# Single and paired replacements in a minibinder against a nematode FBA_2 protein

The starting design was a 65-residue minibinder modelled against an FBA_2 domain-containing protein from Caenorhabditis tropicalis.

Target sequence, possibly one domain of the full protein: MVVDDLVVSKVYPHPIDNKFYESIQVRNSLTFDFISFMDPESPVFSINHICFHGSKWVTKDHLLKFRGRSIAIQGADSIRTDEVIEFIDNWLNGSNTKLEFMCIISHKKPSIVFNKKEIVERFNVFPWDPKKRGARFNCIQTMGMSSLIDPLDCTQGMDIERKSDGMLATIMMEDFHFRFYIDPITTT

Starting binder sequence: MIKITPITKEKDPSFDLLRRLIKRSDLEIPAIKTPDDEYILIFYDEKKNKAYIFFVLESQIKIEE

In silico complex, binder last:
């Protein structure tokens, strides 16, 4: 079976055998609720757009080894400031040229999961410069992504530049939300 | 012919999606029973080339022939 988009839903929290999905080829997007542990090397992390809910097993390695264009993860309790710092360091290294969007929403309470001050202290970030990029992230239409792609307006983000190719990324960070937007700069 | 009716009234967004997909179908829904007393329900939208797969407990649905 070959589809462009696949939504897999489980109305109760019970692990699903990953072998079930090996017979389904997904060309564009995968949305998955309450998925069981997947190895970072799984072909799922090569799909262009993936969105996982209730995925407490997601670790730093899954972020570093993601090979698609967009990843959104809700309920990733093991991803905190240190993990996203390592992700940002890895992106700045220039090895990942395909990534366009990453969103991580933690359900941990009452602690602050993502500390914006640590990002500002660790990296050379700067406010929006309209001479370098547009005000809005170019939205990628995928099933299950629309609620996680907000905001469309990135003028309040912190920008960081990758020196190897001049690519800009915008960091939108709140206590429990990390969003990383990469909009390729079109040269004139 | 197998008819599937959700039993639960919970406000689960995934269960609301299932209810909407059942209403769109006037045909039989492929259902596969697993060894773990689960049903796998499959919906295919040909216009969008999009599949929806639901795992439900036997206790969450009513099956009529």
């Amino acid at each position: 079976m070959v589809v462009d988009d696949l939504v897999v839903s489980k109305v109760y929290p019970h692990p699903i055998d990953n072998k079930f999905y090996e017979s389904i080829q997904v060309r564009n997007s995968l949305t998955f609720d309450f998925i069981s542990f997947m190895d970072p090397e799984s072909p799922v992390f090569s799909i262009n757009h993936i969105c996982f809910h209730g995925s407490k097993w997601v670790t730093k390695d899954h972020l570093l080894k993601f090979r698609g264009r967009s990843i959104a993860i809700q309920g990733a309790d093991s991803i905190r400031t240190d993990e996203v710092i390592e992700f940002i360091d890895n992106w700045l290294n220039g090895s990942n040229t395909k990534l366009e969007f990453m969103c991580i929403i933690s359900h941990k309470k009452p602690s602050i999961v993502f500390n914006k001050k640590e990002i500002v202290e660790r990296f050379n970030v700067f406010p929006w410069d309209p001479k370098k990029r547009g005000a809005r992230f170019n939205c990628i239409q995928t099933m299950g992504m629309s609620s996680l792609i907000d905001p469309l307006d990135c003028t309040q983000g912190m920008d960081i530049e990758r020196k190897s190719d001049g690519m800009l990324a915008t960091i939108m960070m709140e206590d429990f939300h990390f969003r990383f937007y990469i909009d390729p700069i079109t040269t004139t | 012919m197998i008819k599937i009716t959700p039993i639960t009234k919970e406000k689960d967004p995934s269960f609301d999606l299932l209810r909407r997909l059942i209403k769109r179908s006037d045909l039989e829904i492929p259902a596969i029973k697993t060894p773990d007393d689960e049903y796998i329900l499959i919906f295919y939208d040909e216009k969008k080339n999009k599949a929806y797969i639901f795992f439900v407990l036997e206790s969450q649905i009513k099956i009529e022939e």

The binder laid its fourth strand alongside a strand near the target's N-terminus. Backbone hydrogen bonds joined binder Asn49, Ala51, Ile53 and Phe55 to the stretch from target Asp4 to Val11, with further contacts from the binder's first helix and third strand.

All structures and binding effects here were computed, and none was measured. Each variant was built on and compared with the best design so far, called the template.

## E38R

Binder Glu38, on the third strand, formed a salt bridge with target Lys10 and leaned against Tyr12, sharing a hydrogen bond with it. The predicted change in binding for E38R was negligible, and the template was kept.

The arginine reached target His14 instead, touching it and forming a hydrogen bond. That new partner may have made up for the old ones.

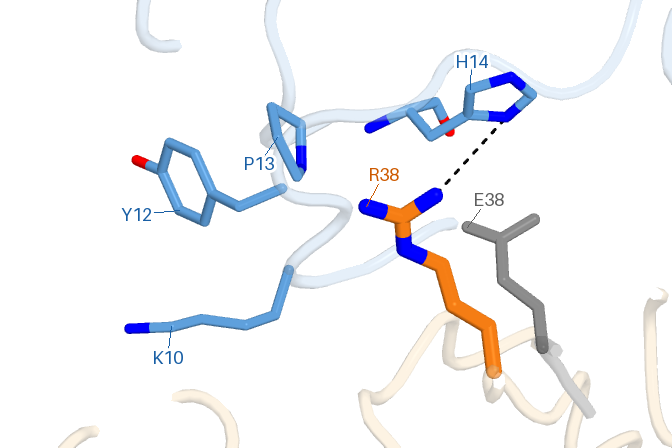
E38R beside target Lys10, Tyr12 and His14, with the old side chain gray, the new one orange and target residues blue. The close-ups each come from a single predicted structure, whose polar contacts are dashed; the description keeps to bonds found in a majority of the models.

## E38Q/A51S

This variant replaced Glu38, the partner of target Lys10 and Tyr12, along with binder Ala51, whose backbone bonded to target Asp5 and Val7. Introduced into the template, the pair produced a large loss in predicted binding and was dropped.

The model could not place the binder reliably, so there were no new contacts to interpret. This variant alone could not divide the blame between the replacements.

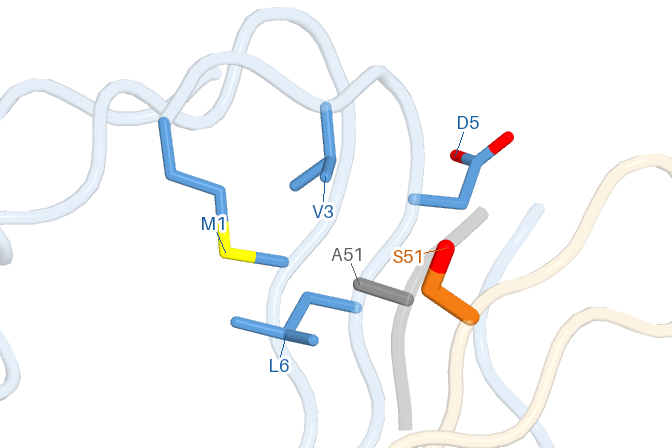
The A51S replacement near target Met1, Val3, Asp5 and Leu6.

## D12E

Binder Asp12 sat in a loop and only grazed target Val11. Predicted binding after D12E remained comparable, so the template stayed as it was.

The glutamate made no lasting contact with the target. Lengthening an acidic side chain at the rim probably changed little that mattered.

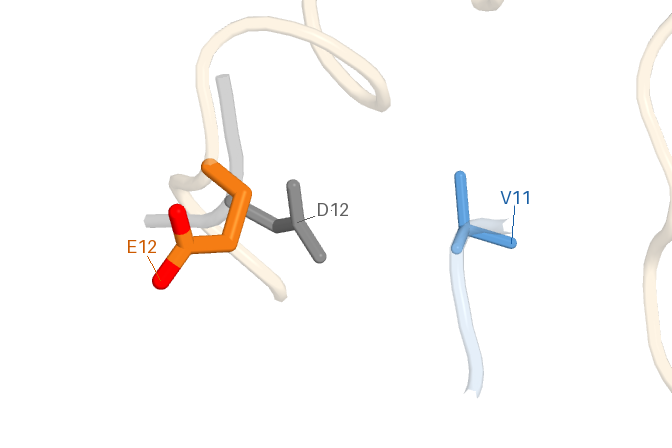
D12E near target Val11.

## F54K

Binder Phe54, in the pairing strand, rested on target Ser9. For F54K, the computed change in binding was a decrease, and the variant was set aside.

Lysine still reached Ser9, and binder Ile53 picked up target Val8. However, binder Ser14 lost its hydrogen bonds to target Ser9 and Asp33, and binder Phe55 lost its backbone bond to Val11. The ring may have braced this region better than a flexible, charged chain could.

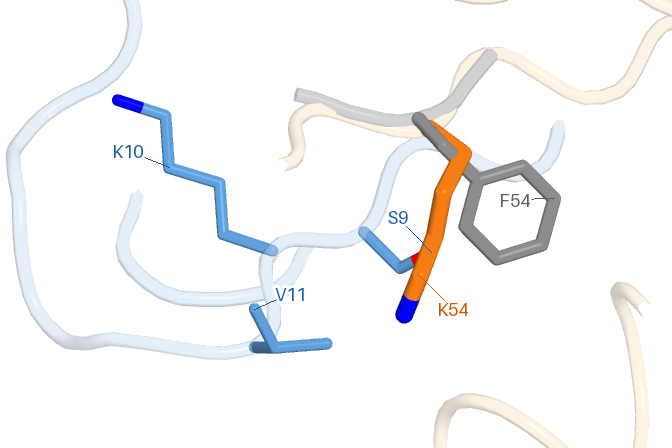
F54K with target Ser9, Lys10 and Val11.

## F55Y

Binder Phe55 lay against target Val8, Lys10, Ile16 and Phe20, with its backbone bonded to Ser9 and Val11. F55Y produced a gain in predicted binding and became the template.

Tyrosine kept the backbone bonds and the contacts with Val8, Lys10 and Ile16, while trading Phe20 for Tyr12 and Tyr21. Binder Ile32 now met target Phe20, and binder Gln60 met Val11. The hydroxyl probably suited the partly polar surroundings and settled the ring into a better position.

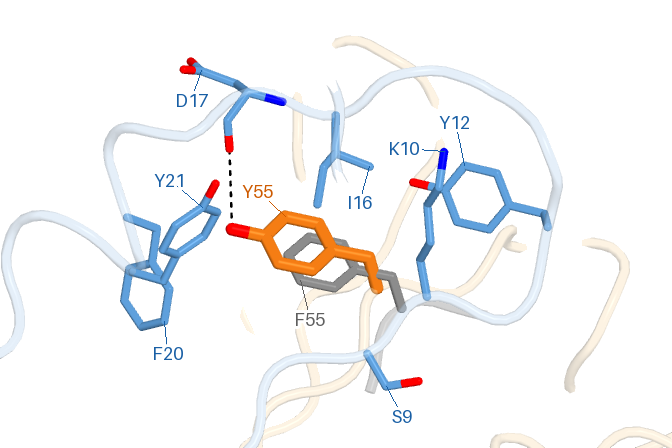
F55Y among target Lys10, Tyr12, Ile16, Phe20 and Tyr21.

## Q60E

Binder Gln60, in a loop after the pairing strand, touched target Val11 and hydrogen-bonded to its backbone. Modelled binding deteriorated after Q60E, which was not kept.

Glutamate only brushed Val11 and Tyr12, and binder Tyr55 lost contact with Tyr12, although the salt bridge from binder Glu38 to target Lys10 reappeared. Glutamine's amide can donate a hydrogen bond to a backbone carbonyl and a carboxylate cannot, which may explain the result.

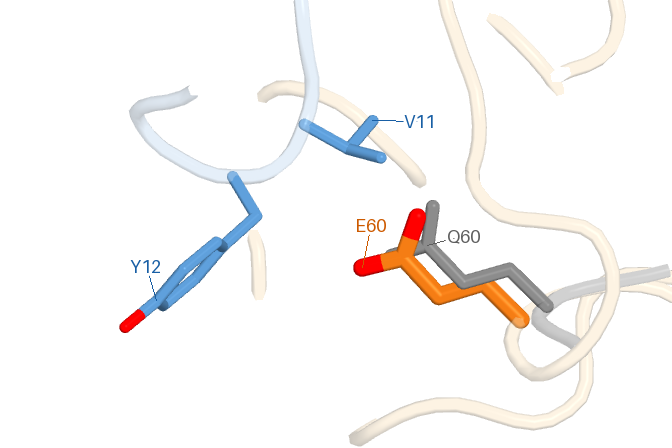
Q60E next to target Val11 and Tyr12.

## I40F

Binder Ile40, on the third strand, pressed against Phe20 in a target helix. The predicted effect of I40F was a decrease in binding, and isoleucine stayed.

The new ring still touched Phe20, but binder Ile32 no longer did, and binder Gln60 stopped resting on Val11. The larger side chain may have crowded a patch that several residues shared.

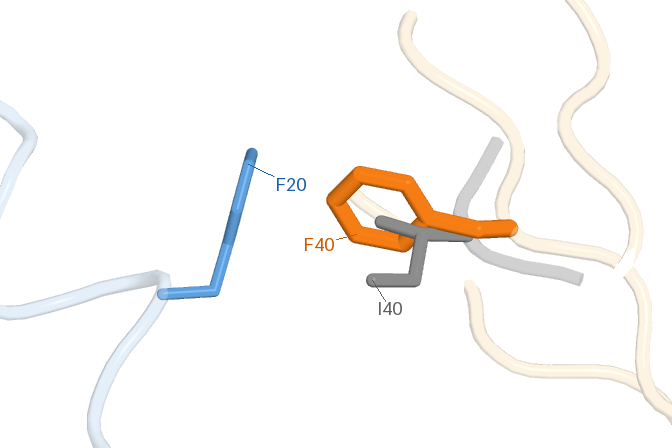
I40F beside target Phe20.

## E38G

In this template, binder Glu38 touched target Tyr12 and hydrogen-bonded to it. Introducing E38G produced a loss in computed binding, so it went no further.

Glycine had no consistent target contact. Binder Ile40 also let go of Phe20, and Gln60 lost its hydrogen bond to Val11. Since arginine had been tolerated earlier, the likely need was a side chain that could reach the target and steady the strand, rather than a particular charge.

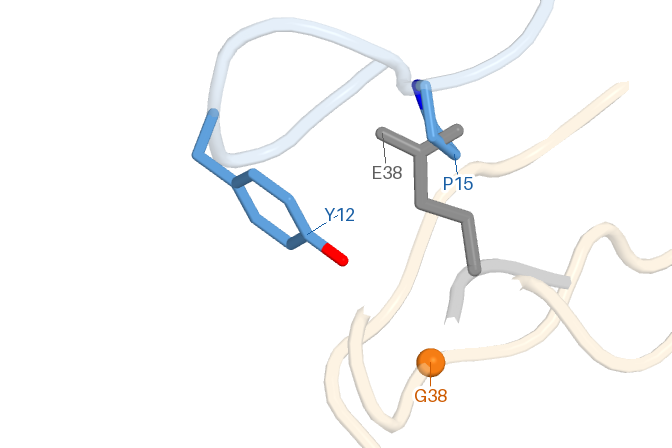
E38G near target Tyr12 and Pro15.

## A51V

Binder Ala51 met the target through backbone bonds to Asp5 and Val7. Predicted binding deteriorated after A51V, and the template was unchanged.

Valine kept those bonds and added contacts with target Met1, Val3 and Leu6. Farther along, however, binder Tyr55 lost Tyr12 and Gln60 lost its side-chain packing with Val11. Extra bulk at one end of the strand may have shifted the other.

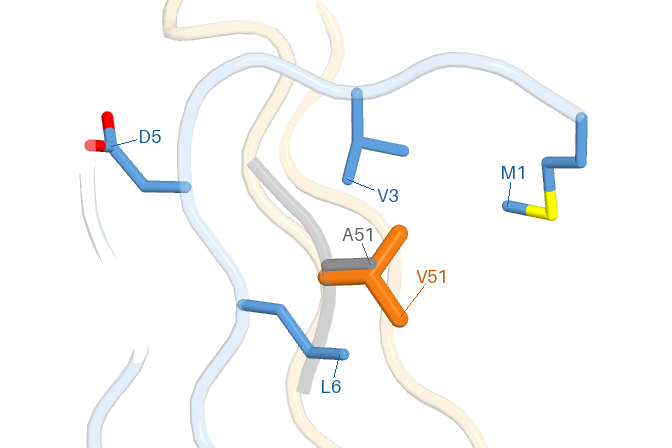
A51V among target Met1, Val3, Asp5 and Leu6.

## K50I/V56A

In the pairing strand, binder Lys50 lay against target Asp5, and binder Val56 against Val11. The computed change for K50I/V56A was a decrease in binding, and neither was carried forward.

Isoleucine still touched Asp5, alanine only skimmed Val11 and Tyr12, and binder Tyr55 lost Tyr21. Removing a positive charge beside an aspartate could have been costly, as could trimming a hydrophobic contact, but the two were not tested separately.

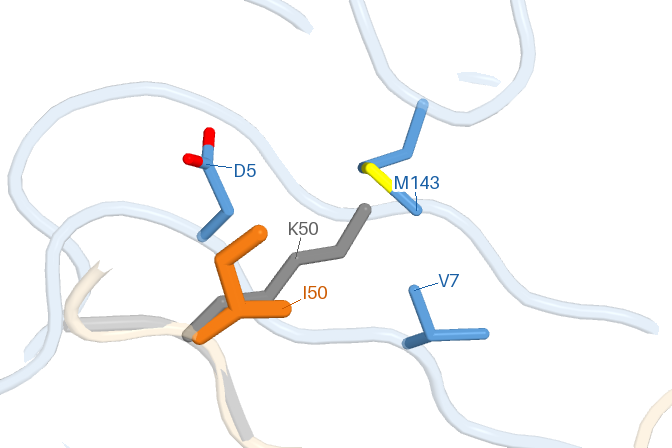
The K50I replacement near target Asp5, Val7 and Met143.

## F54S/V56A

Binder Phe54 and Val56 shared a face of the strand, covering target Ser9 and Val11 respectively. Introduced together, F54S and V56A produced a large loss in predicted binding and were discarded.

Both smaller side chains fell almost out of reach of their partners. Binder Ser14 gained contact with Val11, while Tyr55 again lost Tyr21. Shrinking adjacent side chains probably left this face poorly filled, though the share of each was unknown.

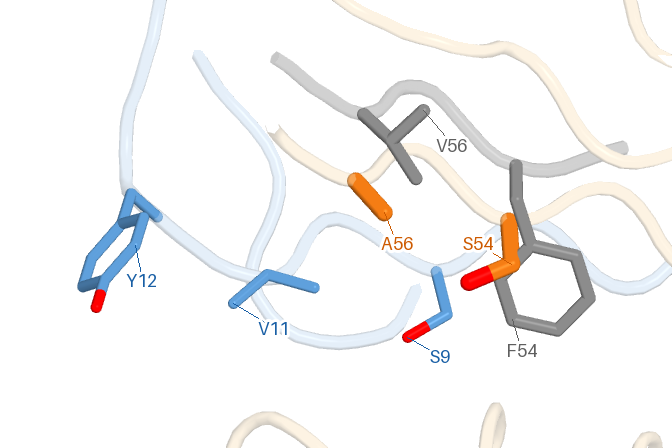
F54S/V56A opposite target Ser9, Val11 and Tyr12.

## Y55S

Binder Tyr55 nestled among target Val8, Lys10, Tyr12, Ile16 and Tyr21. Modelled binding deteriorated after Y55S, so tyrosine remained.

Serine preserved the backbone bonds to Ser9 and Val11 but none of the ring's contacts. Binder Gln60 also came away from Val11, while Glu38 picked up His14. A hydroxyl apparently helped here only when carried on a ring that filled the space.

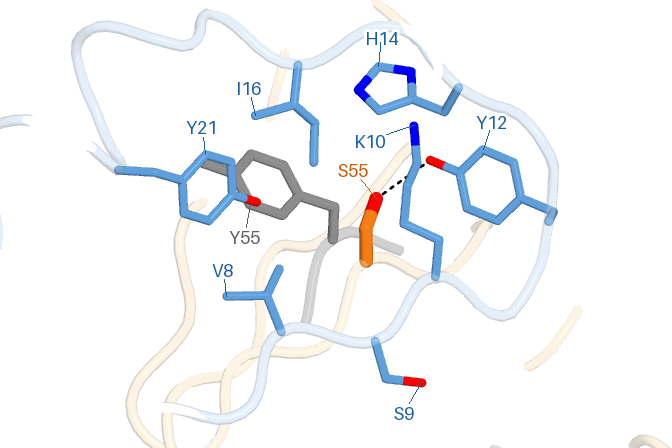
Y55S with target Val8, Lys10, Tyr12, Ile16 and Tyr21.

## A51S

This variant changed only binder Ala51, the backbone partner of target Asp5 and Val7. The predicted change for A51S was a decrease in binding, and it was not adopted.

Serine held the same backbone bonds, but binder Asn49 lost contact with target Val3. A polar group may have been a poor match for the nearby hydrophobic side chains. A51S could therefore have contributed to the larger loss with E38Q/A51S, although that variant used an earlier template.

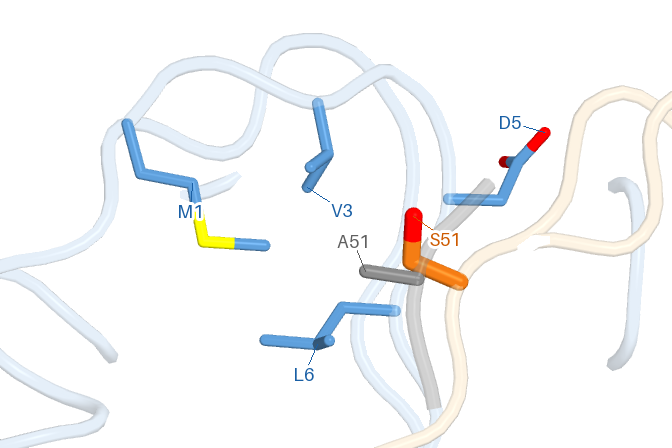
A51S near target Met1, Val3, Asp5 and Leu6.

## P30E

Binder Pro30, on the second strand, had no persistent contact with the target. Introduced into the template, P30E produced a gain in predicted binding and was carried forward with F55Y.

Glutamate did not engage the target either, so the contacts did not explain the gain. One possibility was that replacing proline, which lacks a backbone NH, helped the binder's own sheet.

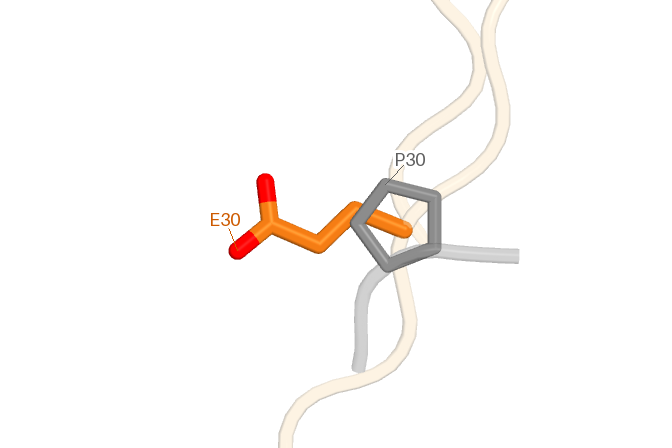
P30E, with no target residue close enough to be drawn.

## A51P

In the new template, binder Ala51 still bonded to the backbone of target Asp5 and Val7. Computed binding deteriorated sharply after A51P, and the variant was rejected.

Proline touched Val3 and Leu6 and kept the bond to Val7, but lost the one to Asp5. Binder Ile32, Ile40 and Ile42 all parted from target Phe20. Proline's missing NH probably interrupted the strand pairing and displaced the neighboring sheet.

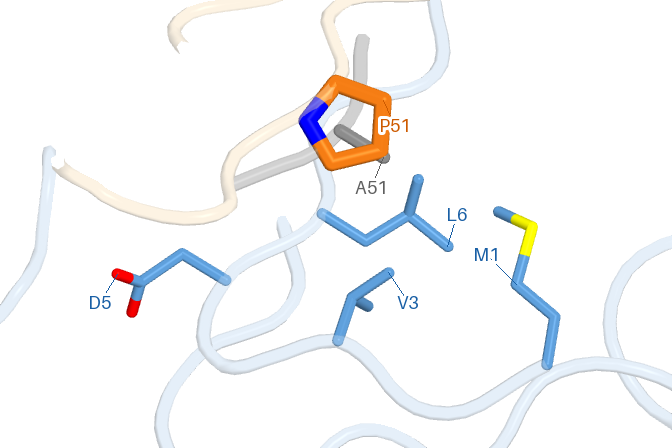
A51P beside target Met1, Val3, Asp5 and Leu6.

## A51I

Isoleucine was next to replace binder Ala51, with its backbone links to target Asp5 and Val7. The modelled change in binding was a decrease, and alanine stayed.

Like valine, isoleucine kept the pairing and reached target Met1, Val3 and Leu6. Binder Ser14 regained hydrogen bonds to Ser9 and Asp33, and Ile53 touched Val8, but Ile32 lost Phe20. Despite the added contacts, the bulk seemed to disturb the wider fit.

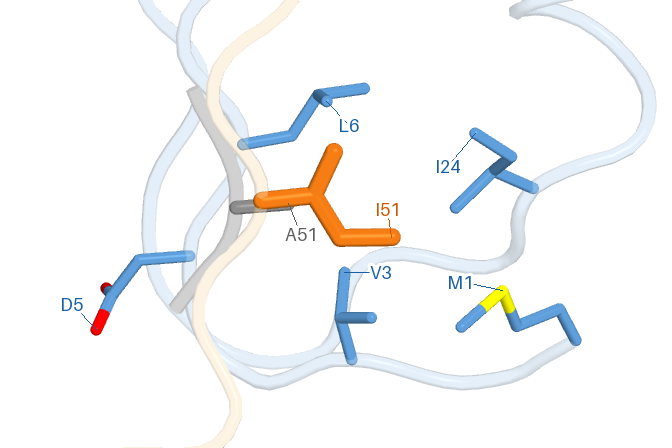
A51I among target Met1, Val3, Leu6 and Ile24.

## S14R/T34Q

Binder Ser14, in the first helix, made only glancing contact with target Val11, and binder Thr34, on the second strand, had no regular partner. Together, S14R and T34Q produced a gain in predicted binding and entered the template.

Arginine lay against Val11, and glutamine hydrogen-bonded to target Asn18. Binder Ile53 exchanged Phe20 for Val8 and Tyr21, Tyr55 swapped its packing against Tyr21 for a hydrogen bond to that residue's backbone, and Glu38 lost its bond to Tyr12. The longer side chains probably bridged gaps at the rim, but neither could be credited alone.

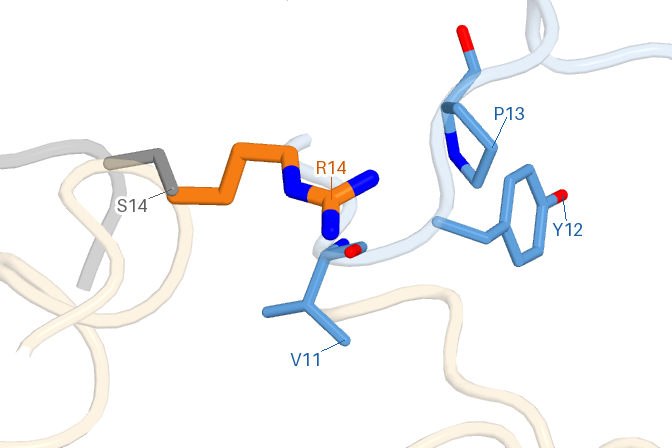
The S14R replacement near target Val11, Tyr12 and Pro13.

## The final design and what the target favors

The best design carried S14R/P30E/T34Q/F55Y. It was predicted to bind far better than the starting design, with a confidently modelled interface.

Final binder sequence: MIKITPITKEKDPRFDLLRRLIKRSDLEIEAIKQPDDEYILIFYDEKKNKAYIFYVLESQIKIEE

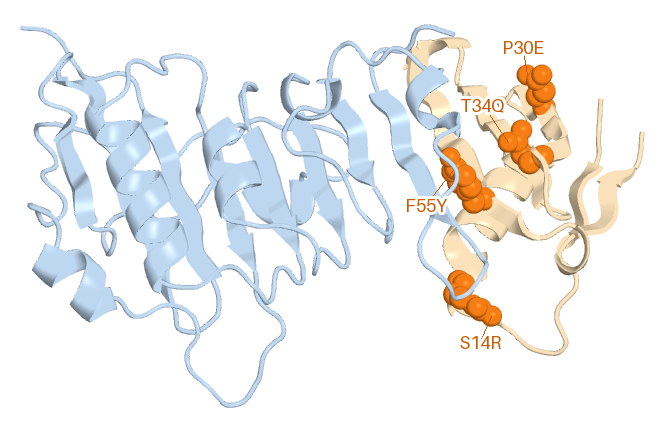
The final complex, with the target pale blue, the binder pale orange and the side chains that differ from the start as orange spheres.

The predictions favor an unbroken binder strand paired with target Asp4 to Val11 through positions 49, 51, 53 and 55. Position 51 did best as alanine, ahead of polar serine, bulkier valine and isoleucine, and especially proline. Position 55 did best as tyrosine, whose ring lay among target Val8, Lys10, Tyr12 and Ile16, and which in the final model hydrogen-bonded to the backbone of Asn18, Phe20 and Tyr21.

Around that strand, the models favor hydrophobic cover: binder Phe54 over target Ser9, Val56 over Val11, and isoleucines 32, 40 and 42 around Phe20. At the rim, they favor long polar side chains, with glutamine at 60 and the pairing of Arg14 with Gln34. Position 38 accepted either charge, and position 30 preferred glutamate to proline. The changes to avoid, on these predictions, are shrinking 54 and 56 together, putting a charge at 54 or an acid at 60, enlarging 40 or 51, and stripping back the side chain at 38 or 55.